# Substitutions in a minibinder for a Cytophagales LVIVD repeat-containing protein

The target is an LVIVD repeat-containing protein from Cytophagales.

Target sequence: MAAISCEPFLPEFPEESVEAYRPIYADDESVMISKESGRDIKTAGKIFVYGDVLLINELNEGIHVYDNTDPTKPENLFFIAIPGNTDMSMSNGLLYANNMADLVTINISLSTFEVTQRFEGLFLDEKNLNYPPGNDVYFECIEESKGRLIGWKKDIIYAPKCYKR

Starting binder: NAKLERESDEFQDVMDFYEAKKAGDKKAKPKNKDFYSMTLKQLWKQIKKKAKIVFKVSDEINQ

Here is the predicted structure of the unmutated complex.
Amino acid sequence: MAAISCEPFLPEFPEESVEAYRPIYADDESVMISKESGRDIKTAGKIFVYGDVLLINELNEGIHVYDNTDPTKPENLFFIAIPGNTDMSMSNGLLYANNMADLVTINISLSTFEVTQRFEGLFLDEKNLNYPPGNDVYFECIEESKGRLIGWKKDIIYAPKCYKR
Amino acid sequence: NAKLERESDEFQDVMDFYEAKKAGDKKAKPKNKDFYSMTLKQLWKQIKKKAKIVFKVSDEINQ
């Protein structure tokens, strides 16, 4: 029958390396999308079928594209490198995919590969803009001079100075 | 299937109209007339809402 007061306190900030979130800023590397040679699947995510096309997410790296004309014998065509890609869909010949928090649209016809639209920050949580996912997490504080926030990476960080309840 | 195609077409329609309105194209007309009177902020909310539907519908069909 002990009564324990659960008052919110400011968290102690560690003076050691801990698991925390590091912001990812939009730059030439983080927004680079490219068509590359087909490769083996390592860590598969979402699978999507669109007509004779089979799409398989490579977690956080992009999309494997297969010719699925014979669904018992899909043939690897190429890979689309998309940093932080976890999801995709396809309609009317246009590929929709995330590039971290951005939505991109990509024309992937046989003779054309072109990123046609980019909707910046579409997948950011409106209630927690500029905060990492989850609760009760430490993170490296955002530096607006480094560019637009596009994502978060879990990492081991020495003495992170920011916290999300 | 027909539901996936309708949701995906609607998604593209709102995205195209958003981009046209953002660019100042006063002659742009969306296929869904409900979008015509929306502000850029309202259209952005529609895009976010429909993105969840399009990806969710994909998951349900293509698991």

All structures and binding outcomes here are computed, and none has been measured.

## S to H at position 8, M to Q at 15, F to Y at 55

Is this variant going to bind the target worse than the starting design? Yes, far worse, the prediction says, and it has no reliable pose. In the starting binder, M15 on helix 1 rests against target Y96, L103 and F119, while S8 only grazes the surface. F55 on helix 2 nestles among target D87, M88, S89, Y96 and F123. Adding polar groups to these largely greasy contacts may be costly.

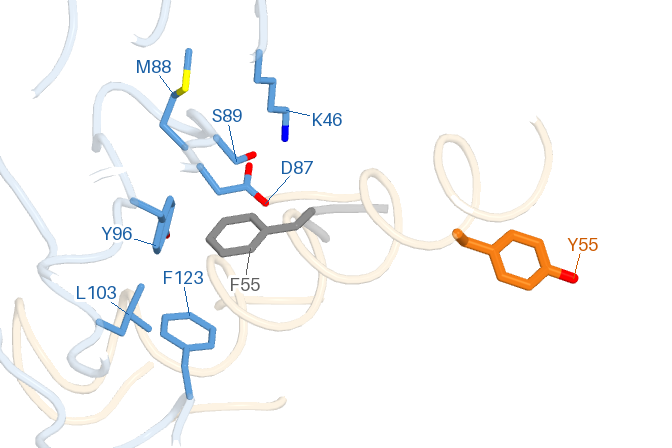
F to Y at position 55, overlaid on the earlier pose near target S89, Y96 and F123, with the old side chain gray, the new orange and target residues blue. The close-ups each come from a single predicted structure, whose polar contacts are dashed; the text follows the consensus of the predictions, so the two can differ.

## D to E at position 16, F to S at 55

Should this pair be avoided? Yes, predicted binding drops sharply. Binder D16 hardly reaches target Q117, so suspicion falls on position 55, where serine would leave the ring's space mostly empty.

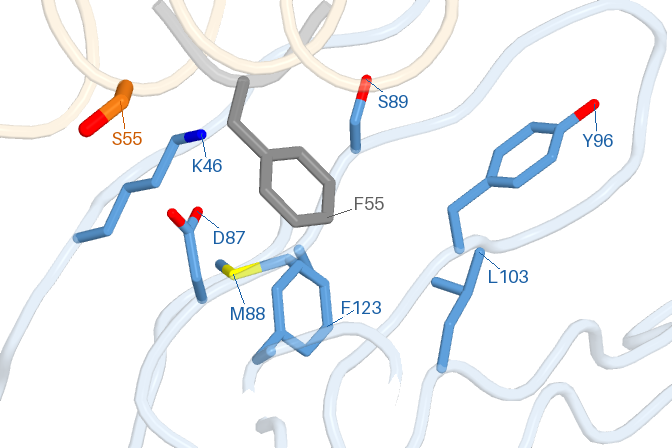
F to S at position 55, overlaid on the earlier pose near target M88, Y96 and F123.

## D to T at position 9, F to Y at 55, S to I at 58

Would these substitutions compromise the binder's hold? Yes, probably severely, and no convincing pose emerges. Binder D9 hydrogen-bonds to target N92, and binder S58 to target S89. Isoleucine cannot make that second bond, though the tyrosine could also be responsible.

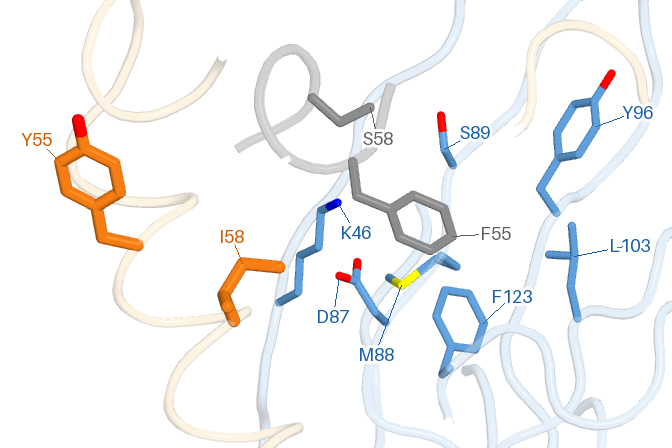
F to Y at position 55 and S to I at 58, overlaid on the earlier pose near target K46, S89 and Y96.

## F to D at position 11, E to D at 19, F to Y at 55

Is this variant worse at binding than the best design so far? Yes, it is computed to be far worse. On helix 1, F11 leans on target Y96 and L103, and E19 on target F119. The complex is too uncertain to inspect, but a charge at 11 would plausibly suit those hydrophobic neighbors poorly.

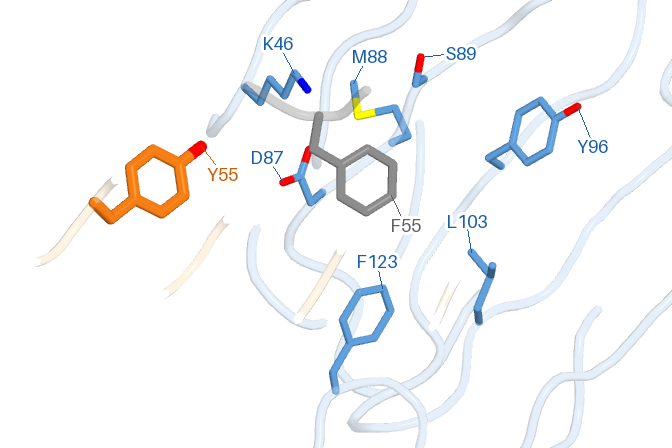
F to Y at position 55, overlaid on the earlier pose near target Y96, L103 and F123.

## D to S at position 9, K to V at 48, N to I at 62

Would this trio be expected to raise or lower binding? Lower it greatly, leaving no dependable pose. Binder K48 hydrogen-bonds to the target backbone at L122 and L124, and binder N62, at the end of helix 2, does so at V49. Neither new side chain can make such bonds, and serine may fall short of target N92.

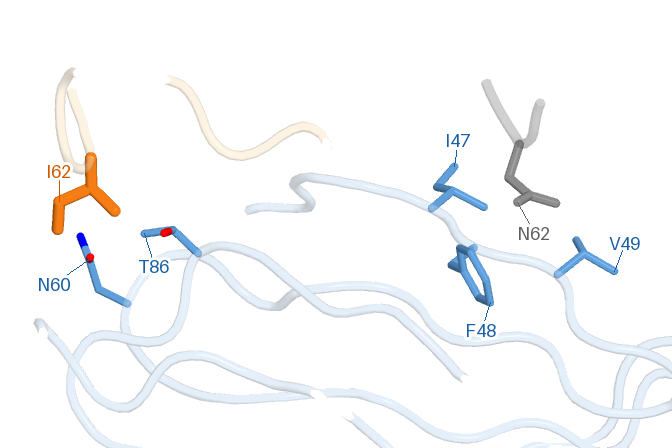
N to I at position 62, overlaid on the earlier pose near target I47, F48 and V49.

## Y to I at position 18, N to A at 62

Does this version improve on the best design so far? No, predicted binding declines steeply. The binder gives up both the ring that meets target F119 and the amide that bonds to target V49. Without a trustworthy pose, either loss could be the cause.

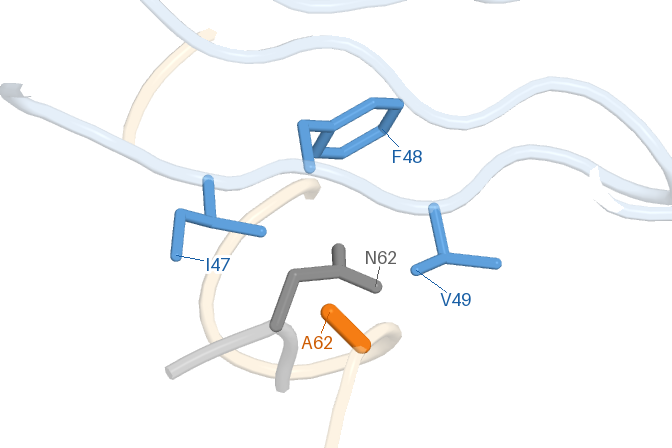
N to A at position 62, beside target I47, F48 and V49.

## Q to N at position 12, F to Q at 55, N to T at 62

Is this variant going to bind worse? Yes, far worse in the model, which cannot place it with confidence. Binder Q12 hydrogen-bonds to target Y96 and Q117, and the shorter asparagine may not reach them. Positions 55 and 62 change too, so the blame cannot be assigned.

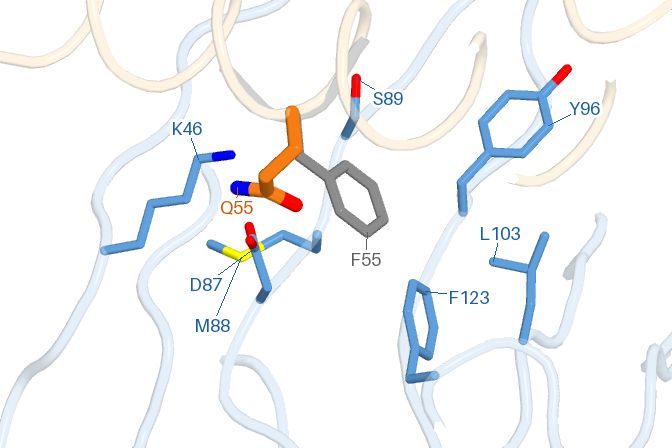
F to Q at position 55, overlaid on the earlier pose near target S89, Y96 and F123.

## E to M at position 19, W to R at 44

Should this pair be avoided? No, it gives predicted binding a large boost and becomes the best design so far. Binder W44, on helix 2, lay against target F119 and L122. Arginine keeps the L122 contact and adds a hydrogen bond to the backbone of target E120. Methionine at 19 replaces a charge beside target F119 with a hydrophobic chain that also reaches Q117. Both changes look chemically favorable, but their shares cannot be separated.

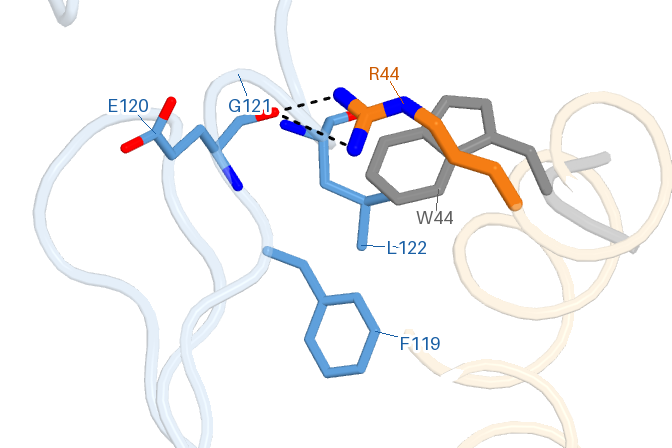
W to R at position 44, beside target F119, E120, G121 and L122.

## R to E at position 44, K to R at 45, F to L at 55

Would these substitutions loosen the binder's hold? Yes, probably by a lot, and the pose becomes uncertain. Glutamate cannot donate arginine's hydrogen bond to target E120, and leucine lacks the broad face of binder F55. Binder K45 only brushes target E126, so it seems less important.

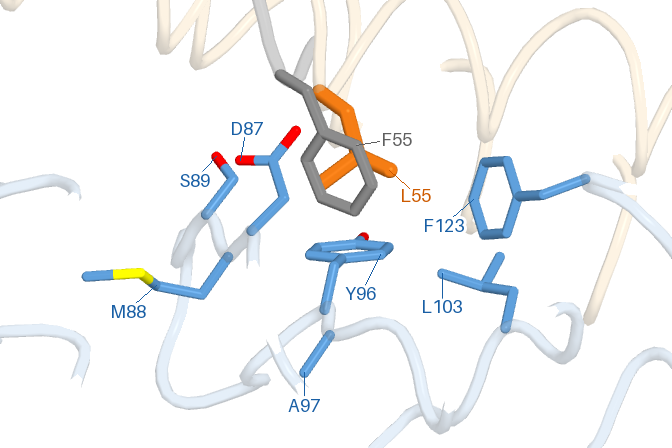
F to L at position 55, among target M88, Y96, A97 and F123.

## Y to L at position 18, M to L at 19

Is this variant worse than the best design so far? Yes, it is predicted to bind worse. Both original binder residues press on target F119. Leucine at 18 scarcely meets it, and leucine at 19 touches only target Q117. Covering F119 apparently takes reach as well as hydrophobicity.

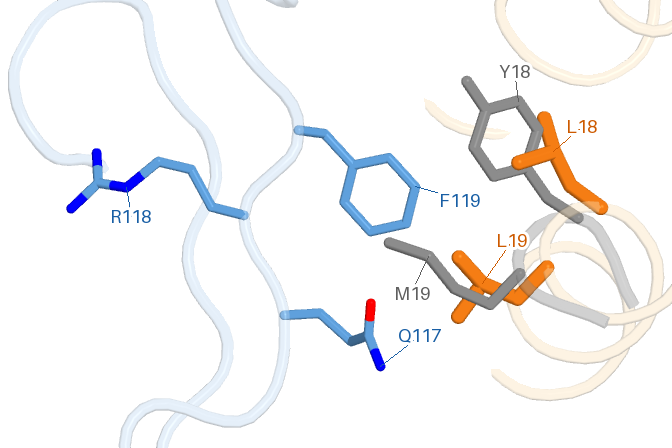
Y to L at position 18 and M to L at 19, beside target Q117, R118 and F119.

## F to Y at position 11, R to I at 44

Would this pair be expected to raise or lower binding? Lower it, by a wide margin. Tyrosine retains the contacts with target Y96 and L103. Isoleucine settles on target F119, giving up L122 and the E120 backbone bond, while binder M15 slips off target Y96. These losses seem to outweigh new hydrogen bonds to target S91 and N92.

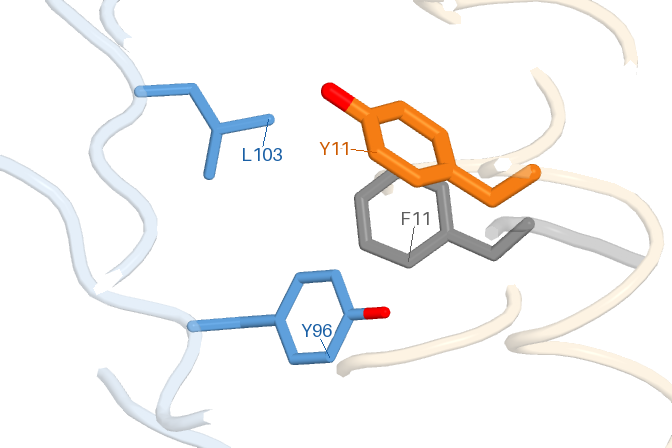
F to Y at position 11, beside target Y96 and L103.

## L to I at position 4, I to L at 47, S to M at 58

Does this version improve binding? No, the model shows a large decline. In the best design so far, binder S58 hydrogen-bonds to target K46 and the M88 backbone, and methionine keeps neither bond. Isoleucine at 4 loses target F48, and leucine at 47 loses target L122. The damage may be spread over both helices.

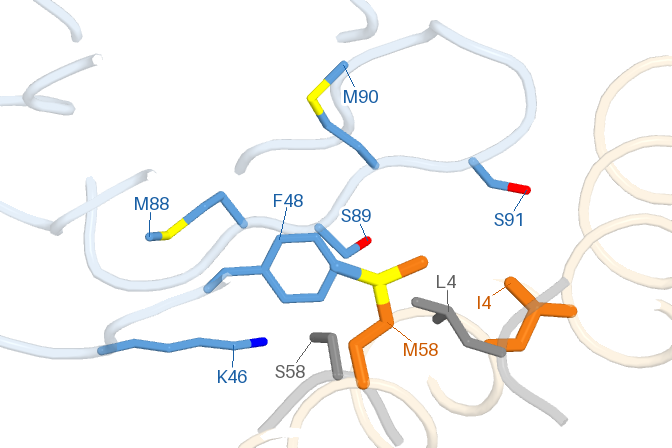
L to I at position 4 and S to M at 58, near target K46, F48, M88 and S89.

## M to D at position 15, S to Q at 58

Is this variant going to bind worse? Yes, far worse by prediction, with no credible pose. Aspartate brings a charge to where binder M15 sits against target Y96, T105 and F119. Glutamine can hydrogen-bond, but may be too bulky for serine's place.

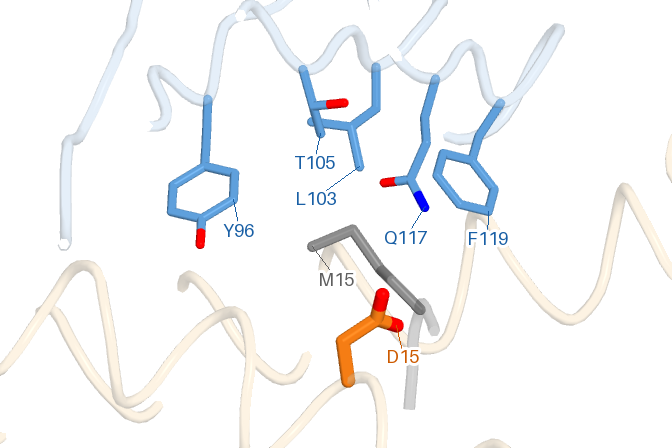
M to D at position 15, overlaid on the earlier pose near target Y96, T105 and F119.

## F to L at position 11, K to F at 48, K to L at 52

Should these substitutions be avoided? No, they raise predicted binding, and all three join the best design so far. Phenylalanine at 48 trades lysine's backbone bonds for packing against target L122 and F123. Leucine at 52 also reaches F123, where lysine made no lasting contact. Leucine at 11 keeps target Y96 but releases L103. Better cover of the hydrophobic loop may explain the gain, though new hydrogen bonds from binder D9, D16 and R44 could contribute.

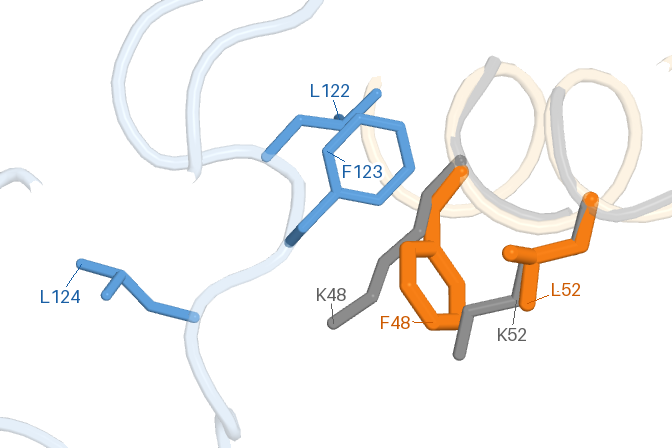
K to F at position 48 and K to L at 52, beside target L122, F123 and L124.

## Q to V at position 12, I to L at 47, F to I at 55

Would this trio compromise the hold? Yes, a large loss is expected. Valine forfeits the hydrogen bonds to target Y96 and Q117. Isoleucine at 55 keeps a backbone bond to target K46 and touches D87, but loses the ring's other neighbors. Leucine at 47 preserves its contacts, so the other two are likelier causes.

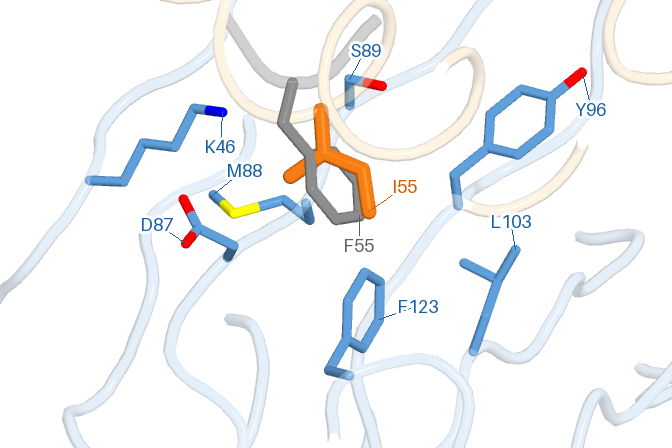
F to I at position 55, near target K46, D87, Y96 and F123.

## D to N at position 16, L to A at 52, N to S at 62

Is this variant worse than the best design so far? No, the two are predicted to be comparable, and these substitutions are not kept. Asparagine still hydrogen-bonds to target Q117. Serine retains a bond to the target I47 backbone and contact with target F48, but loses V49. Alanine lets go of target F123, suggesting that binder L52 is dispensable, although a new bond from binder E5 to target S91 may compensate.

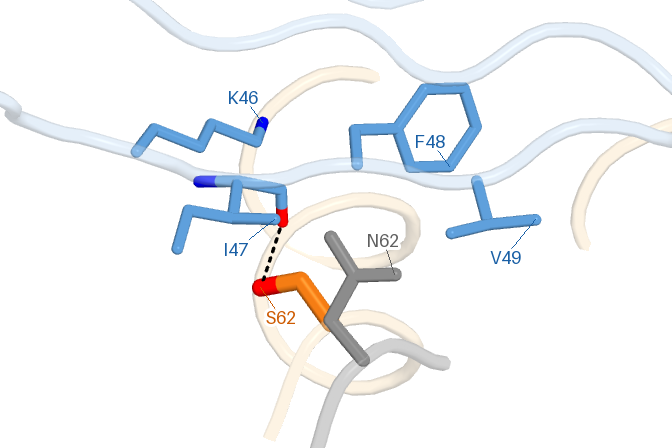
N to S at position 62, beside target K46, I47, F48 and V49.

## What this target wants from a binder

The best design overall carries F to L at position 11, E to M at 19, W to R at 44, K to F at 48 and K to L at 52. It is predicted to bind far better than the start.

Final binder: NAKLERESDELQDVMDFYMAKKAGDKKAKPKNKDFYSMTLKQLRKQIFKKALIVFKVSDEINQ

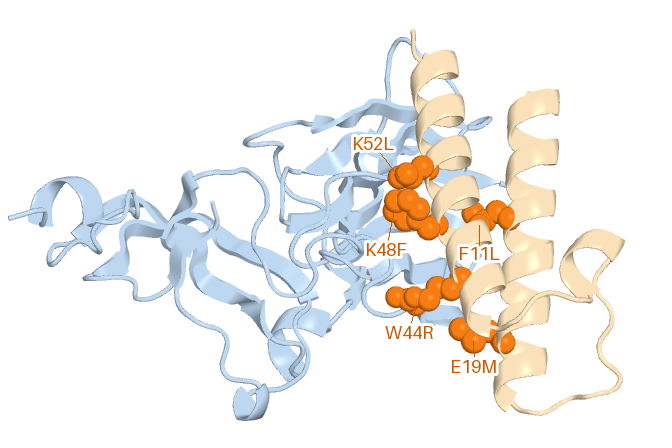
The final complex, with the target pale blue, the binder pale orange and the changed side chains as orange spheres.

The predictions favor hydrophobic cover for target Y96, F119, L122 and F123, supplied by binder L11, M15, Y18, M19, I47 and F48. Phenylalanine at binder position 55 appears central: every variant replacing it fares far worse in the model, though each carries other substitutions too.

Around that core, the predictions favor hydrogen-bonding side chains on the binder: glutamine at 12 for target Y96 and Q117, arginine at 44 for the loop backbone, a small serine at 58, and asparagine or serine at 62 for the target strand. They argue against charges at 11 or 15, shorter side chains at 18 and 19, and bulk at 58.